Biochemist: The target is a HigA family addiction module antidote protein from Pseudomonadota, possibly just one domain: MLPTLHAQLKQRLQTAAQPWRQPVGVPHRAPVHPGRFLERQFLKPLGLTQGQAARLLGVSRRRLNEIVVGRRSLTPDTALRCAMAFGLDAGFWMALQSRWDSFQAWKAWRAVSTDGTPSAADLTRALARSSAH

The starting design is a 94-residue minibinder: MKNYTFEELKEEYKKKIKIIKGENTDESEELADELIKALQNRDKETFLFYVNETIDVLGADPIVEILQLMSQAYPPPFFFPLAFEVVEIIDERS

Here is the predicted structure of the unmutated complex.
């Protein structure tokens, strides 16, 4: 019989230097950014310029451009706007962003690891580098 | 969340294909039947096979429509993992 979650966690707390494993649900490869999905599967096929799409979504042209090129997150507010304008589940738009964010966070954490096996210290370094940007 | 029967989902999808392509052919009907059957059977491998076959024959637009129908017909635990893979396939092939 497998130990309980709490029993496993108690042991892990006693051995905090153990390397961490890639969490369930974090993609192994860079996923499609929701802005790329929006542009390629909705804006381009519908013949919408970014200016027209920004007007439709009620966001600034600059904000939409940044989302489309992958420099800006698709926020929950923008996800609701995309669902209302283009369809799909609003939660799915949010989930596309969540997959991207989890991959980028894990990638950043791995980049500060000495052997690709991150630890708590590696997370601290990755978070410090993220804040500097 | 809307409950679709198998026949309702298939009928709605075929309507979307007809709007996109102007009419359904024997081949487009067969692809729709197989795609929806795989989805009903929770057969991920077969479903993704017919996603690729649909793109080859009809283009990506019908697959974007199936994502829309899936988002209305299935709860997130089923829809999301499958939809992520579909998004990757469409992006790779567009």
């Amino acid at each position: 019989m497998l130990p309980t979650l709490h029993a496993q966690l108690k042991q892990r707390l006693q051995t905090a230097a153990q390397p961490w494993r890639q969490p369930v649900g974090v993609p192994h490869r860079a996923p499609v950014h929701p802005g790329r999905f929006l542009e390629r599967q909705f804006l381009k096929p519908l013949g919408l310029t970014q200016g027209q799409a920004a007007r439709l979504l009620g966001v600034s042209r600059r904000r939409l451009n940044e989302i489309v090129v992958g420099r800006r997150s698709l926020t929950p507010d923008t996800a609701l706007r995309c669902a209302m304008a283009f369809g799909l589940d609003a939660g799915f738009w949010m989930a596309l962003q969540s997959r991207w964010d989890s991959f980028q966070a894990w990638k950043a954490w791995r980049a500060v690891s000495t052997d690709g096996t991150p630890s708590a210290a590696d997370l601290t370094r990755a978070l410090a580098r993220s804040s500097a940007h | 969340m809307k409950n679709y029967t198998f026949e309702e989902l298939k009928e709605e999808y075929k309507k979307k294909i007809k709007i996109i392509k102007g009419e359904n052919t024997d081949e487009s009907e067969e692809l729709a039947d197989e795609l929806i059957k795989a989805l009903q059977n929770r057969d991920k491998e077969t479903f993704l096979f017919y996603v690729n076959e649909t793109i080859d024959v009809l283009g990506a637009d019908p697959i974007v429509e199936i994502l829309q129908l899936m988002s209305q017909a299935y709860p997130p635990p089923f829809f999301f993992p499958l939809a992520f893979e579909v998004v990757e396939i469409i992006d790779e092939r567009s």

Where do they meet?

Structural biologist: Binder helix 4 lies against target Phe42 and the loop around Leu88. Helix 5 covers a hydrophobic target patch of Val32, Phe37, Phe92, Ala95 and Leu96, bordered by Arg36, Arg40, Gln41 and Arg99. All structures and outcomes here are computed, not measured.

Biochemist: What do N24V and I90L do together?

Structural biologist: Predicted affinity is higher. Binder loop position 24 has no lasting target contact before or after. Leu90 rests against target Gln41, as isoleucine does, and adds a hydrogen bond from its own backbone. That may explain the gain, though neither change is isolated. Both carry forward into the reference, the best design so far, on which each mutant is built.

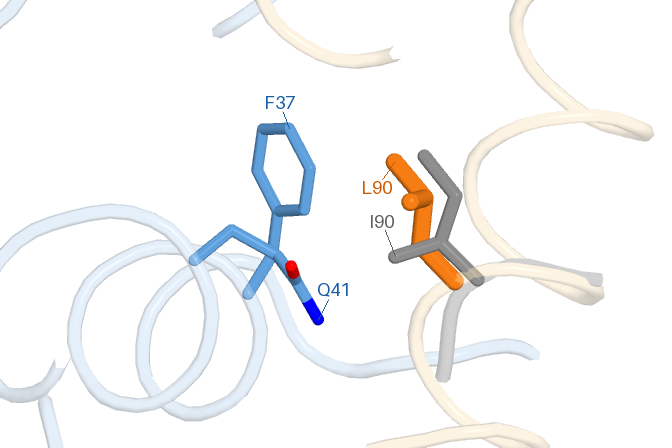
I90L beside target Phe37 and Gln41, with the old side chain gray, the new one orange and target residues blue. These views use one predicted model apiece and draw its polar contacts as dashes; the text follows the consensus of the predictions, so the two can differ.

Biochemist: And F80I, on helix 5?

Structural biologist: It comes out behind in the prediction. Phe80 spans target Gly91, Phe92 and Ala95, whereas isoleucine reaches only Ala95. The broad ring probably covers this surface better.

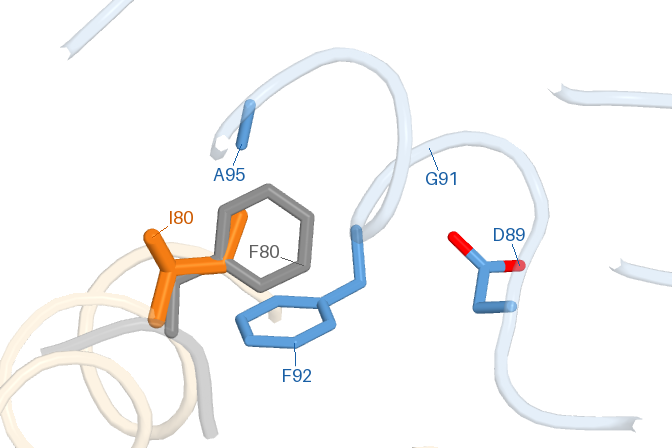
F80I with target Gly91, Phe92 and Ala95.

Biochemist: What about S71M with F84D?

Structural biologist: The calculation disfavors the pair. Binder position 71 shifts from target Leu88 to Gly91 and Phe92. Aspartate at 84 forms a salt bridge with target Arg99 but gives up the ring's packing against Phe92, Ala95, Leu96 and Arg99. I suspect that loss, though methionine may contribute.

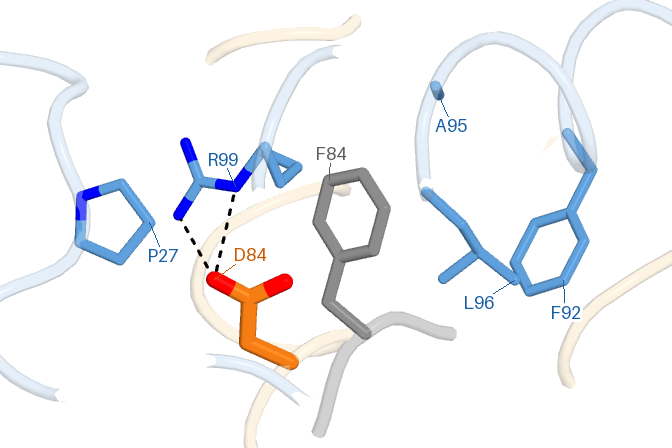
F84D with target Phe92, Ala95, Leu96 and Arg99.

Biochemist: How does V87T with L90Y fare?

Structural biologist: It is far less likely to bind, by the model, and has no reliable placement. In the reference, Val87 nestles among target Val32, Phe37, Phe92 and Leu96. Burying threonine's hydroxyl there could be costly, or tyrosine could crowd target Gln41.

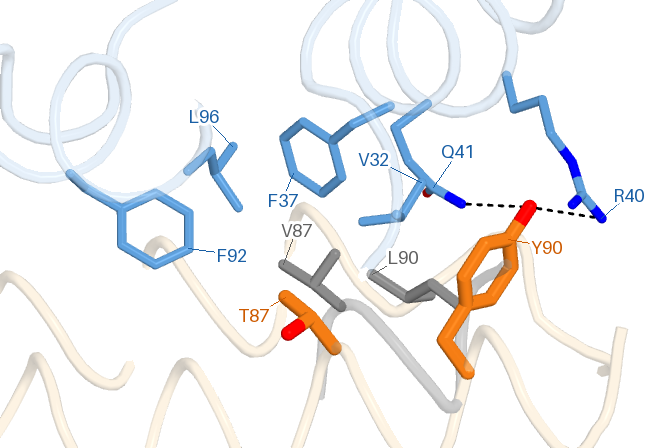
V87T and L90Y with target Val32, Phe37, Gln41, Phe92 and Leu96.

Biochemist: And F80L with L90M?

Structural biologist: Predicted affinity is lower. Met90 preserves leucine's contacts with target Gln41, while Leu80 keeps target Phe92 and Ala95 but loses Gly91. The missing ring is again a plausible cause.

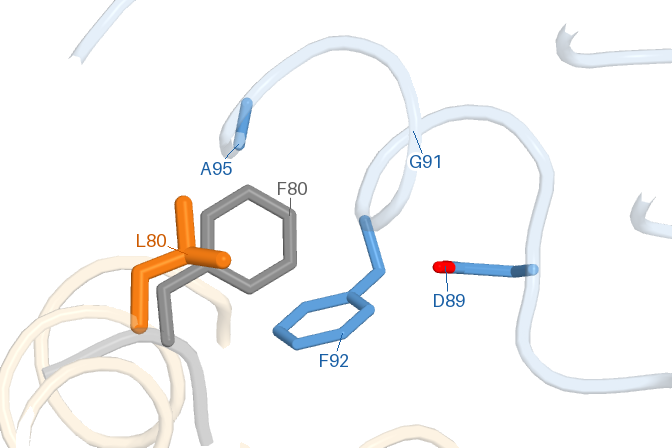
F80L with target Gly91, Phe92 and Ala95.

Biochemist: What does Q68M do on helix 4?

Structural biologist: The prediction is about level, so Gln68 stays. Glutamine touches target Gly87 and Leu88 and hydrogen-bonds to the latter's backbone. Methionine leans on target Phe42 instead, apparently an even trade.

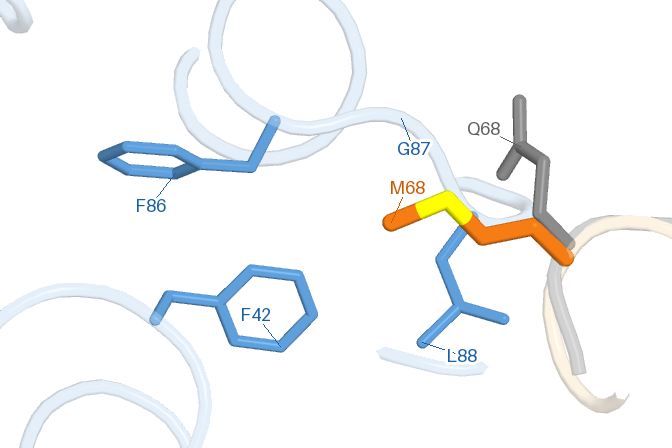
Q68M with target Phe42, Gly87 and Leu88.

Biochemist: And Q68K?

Structural biologist: It comes out ahead in the prediction and becomes the reference. Lysine still touches target Leu88, but the hydrogen bond moves to the backbone of target Phe86. A positive charge probably suits the carbonyls exposed at that helix end, outweighing a lost salt bridge between binder Asp91 and target Arg40.

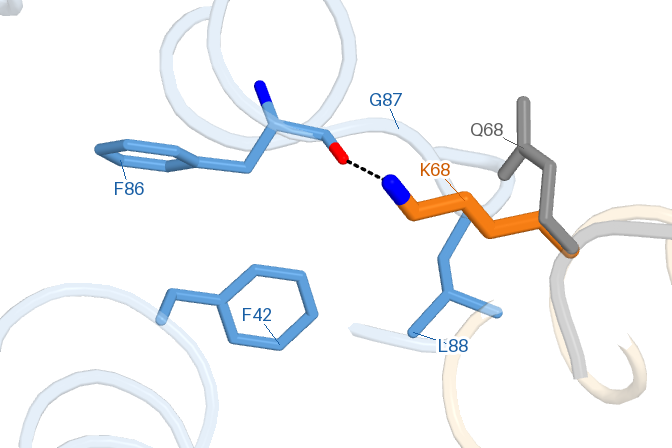
Q68K with target Phe86, Gly87 and Leu88.

Biochemist: What happens with V64I and L67Y?

Structural biologist: They are expected to hurt badly, and no trustworthy complex emerges. In the reference, Val64 sits against target Phe42, and Leu67 grazes target Phe37 and Leu88. Either larger side chain might crowd the interface.

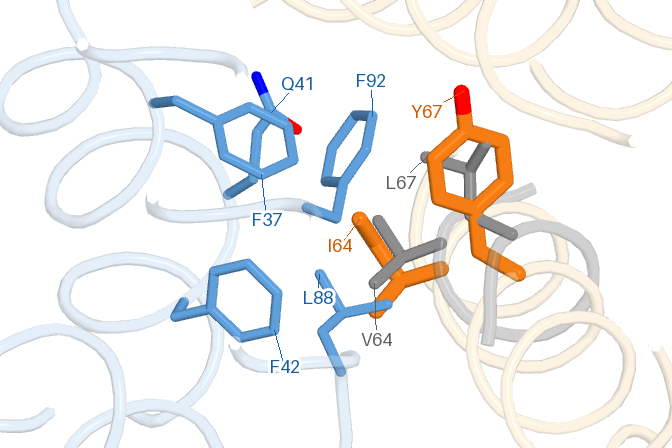
V64I and L67Y with target Phe37, Phe42 and Leu88.

Biochemist: How about L67N with E88L?

Structural biologist: This mutant falls far behind in the prediction, with its placement uncertain. Asparagine puts a polar group near hydrophobic target residues, and leucine's side chain cannot replace the hydrogen bond from binder Glu88 to the backbone of target Val32. Either could matter.

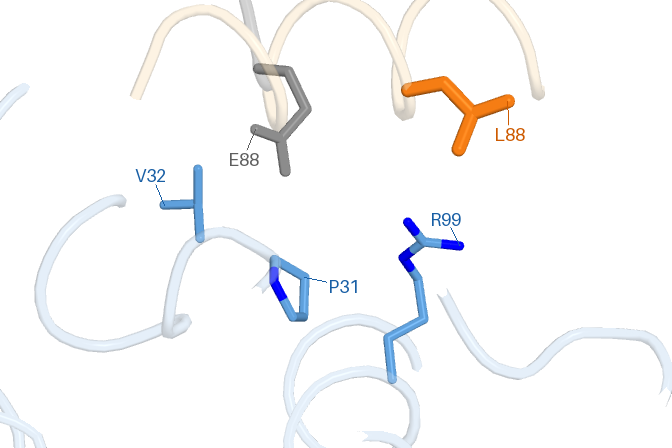
E88L, laid onto the reference pose, with target Pro31, Val32 and Arg99.

Biochemist: What if K68E reverses the charge?

Structural biologist: Predicted affinity is much lower. Glutamate still touches target Leu88 and hydrogen-bonds to its backbone instead of Phe86's, so contacts alone hardly explain the drop. Charge plausibly does: lysine leads, neutral glutamine and methionine tie, and glutamate may be repelled by the carbonyl oxygens.

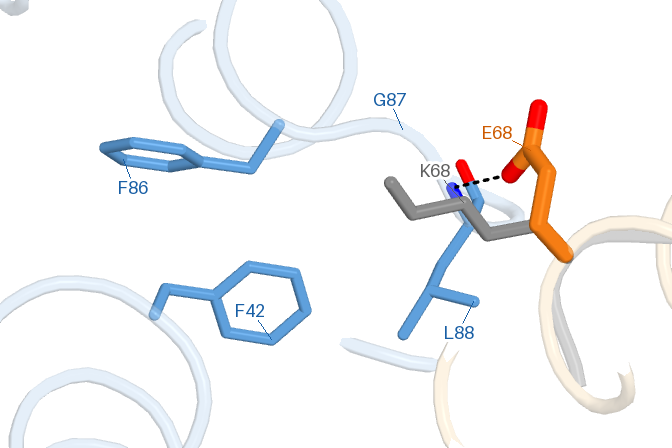
K68E with target Phe86, Gly87 and Leu88.

Biochemist: And L67N with D91H?

Structural biologist: The calculation strongly disfavors it and settles on no dependable arrangement. Histidine removes the charge that pairs binder Asp91 with target Arg36. However, both mutants containing Asn67 fare badly, so I cannot single out histidine.

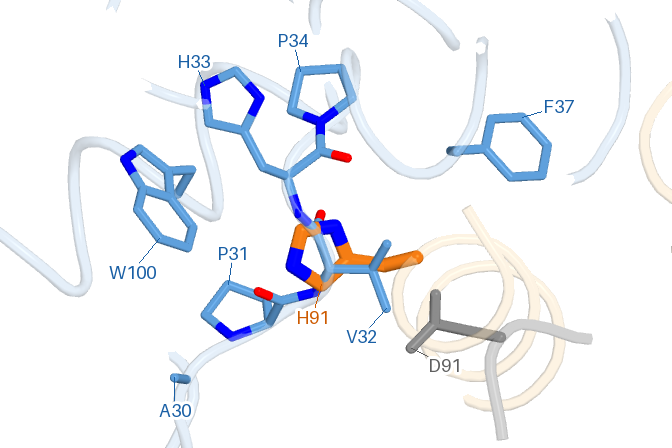
D91H, laid onto the reference pose, with target Val32, His33 and Phe37.

Biochemist: What about E88K with L90V?

Structural biologist: By the model, binding is much less likely. The hydrogen bond from binder position 88 moves from the backbone of target Val32 to that of Ala30. Val90 touches target Gln41 but loses its hydrogen bond. That loss, or a positive charge near the target's arginines, may be responsible.

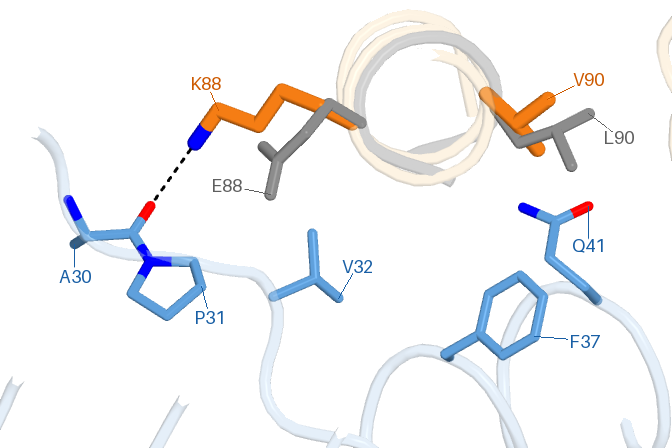
E88K and L90V with target Ala30, Val32 and Gln41.

Biochemist: And L90G alone?

Structural biologist: It is expected to hurt greatly. Both the packing and the hydrogen bond with target Gln41 disappear. Glycine may also loosen the end of binder helix 5.

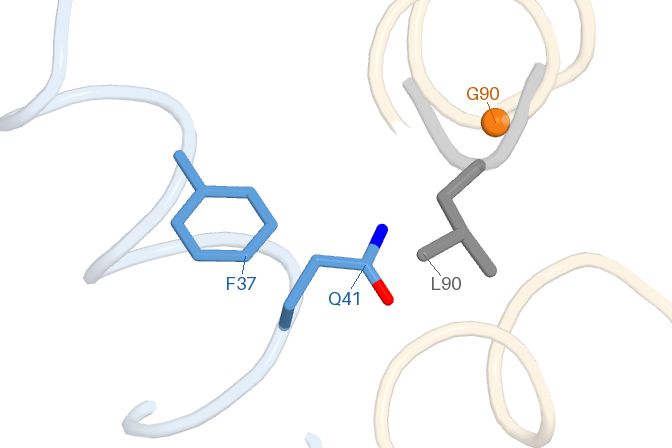
L90G with target Phe37 and Gln41.

Biochemist: How do A60Q and D91L fare?

Structural biologist: They come out far behind in the prediction. Ala60 only brushes target Gln41, whereas glutamine hydrogen-bonds to it. Leu91 keeps touching target Val32 and Arg36 and adds Phe37 and Arg40, but forfeits the salt bridge to Arg36. Extra packing seemingly cannot replace that charge.

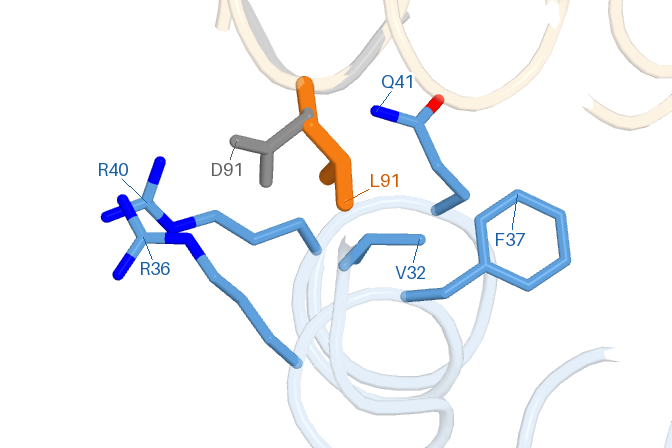
D91L with target Val32, Arg36, Phe37 and Arg40.

Biochemist: What about D61M with A83G?

Structural biologist: The calculation favors this pair, which joins the reference. Asp61 scarcely reaches target Pro45, while methionine settles against its nonpolar ring. Gly83 loses most of alanine's contact with target Phe92. Binder Leu67 and Lys68 also gain packing against target Phe37 and Gly87, respectively. Methionine may add hydrophobic contact, or glycine may allow closer seating; the two are not separated.

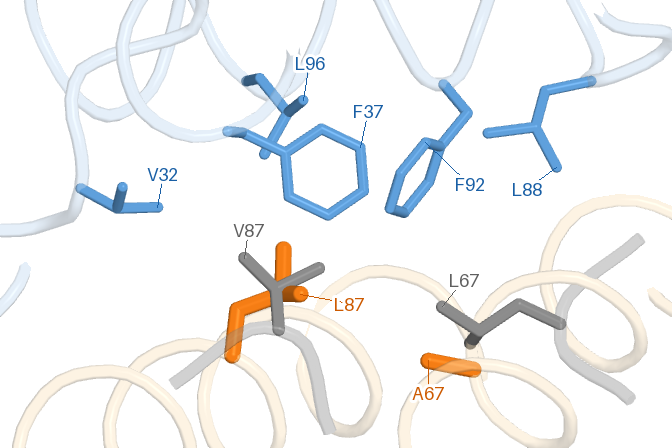
V87L and L67A with target Val32, Phe37, Leu88, Phe92 and Leu96.

Biochemist: And L67A with V87L, made on the preceding reference, which still has Asp61 and Ala83?

Structural biologist: Predicted affinity is far lower than for that reference, with no reliable placement. Leucine may overfill Val87's niche among target Val32, Phe37, Phe92 and Leu96, while alanine may leave a gap near target Phe37 and Leu88. Neither is kept.

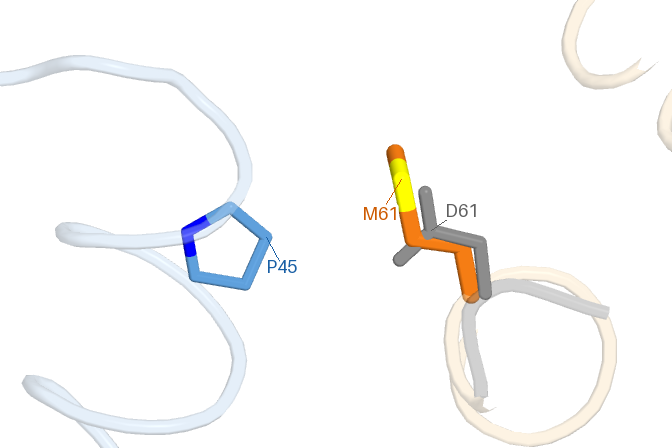
D61M with target Pro45.

Biochemist: What does A60Q do alone, on the reference with Met61 and Gly83?

Structural biologist: Predicted affinity is essentially unchanged, so Ala60 stays. Its light touch on target Gln41 becomes a hydrogen bond, perhaps merely replacing one to water. This points to D91L as the cause of the earlier pair's drop, although the reference differs.

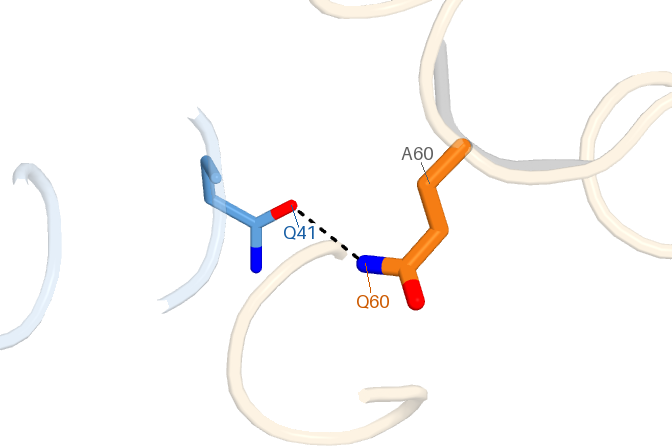
A60Q with target Gln41.

Biochemist: Which design is best overall?

Structural biologist: The one carrying N24V, D61M, Q68K, A83G and I90L, with a confidently modelled interface and far higher predicted affinity than the start: MKNYTFEELKEEYKKKIKIIKGEVTDESEELADELIKALQNRDKETFLFYVNETIDVLGAMPIVEILKLMSQAYPPPFFFPLGFEVVEILDERS

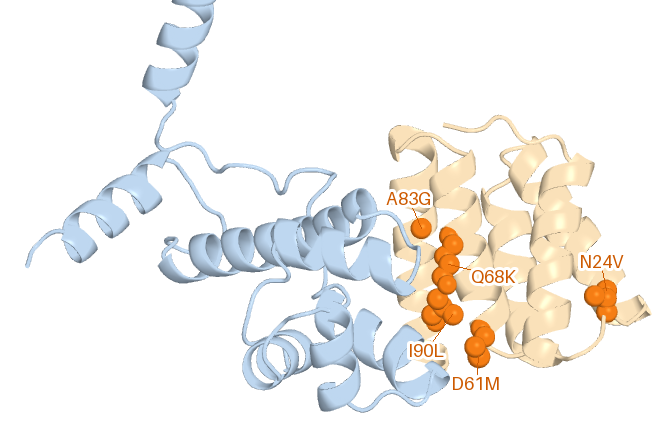
The final complex, target pale blue and binder pale orange, with side chains that differ from the start as orange spheres.

Biochemist: So what does this target want from a binder?

Structural biologist: The predictions favor a hydrophobic center on helix 5: aromatic Phe80 and Phe84 over target Phe92 and Ala95, and compact Val87 between target Val32, Phe37, Phe92 and Leu96. At the rim, they favor binder Leu90 against target Gln41, acidic Asp91 facing target Arg36 and Arg40, and probably Glu88 at the backbone of target Val32. On helix 4, they favor Lys68 at the backbone of target Phe86, with nonpolar Met61, Val64 and Leu67 against target Pro45, Phe42 and Phe37, respectively.

They disfavor glutamate at binder position 68, glycine at 90 and losing the ring at 80. Less certainly, because the changes come in pairs, they disfavor losing the ring at 84 or the acids at 88 and 91, and altering size or polarity at 67 and 87.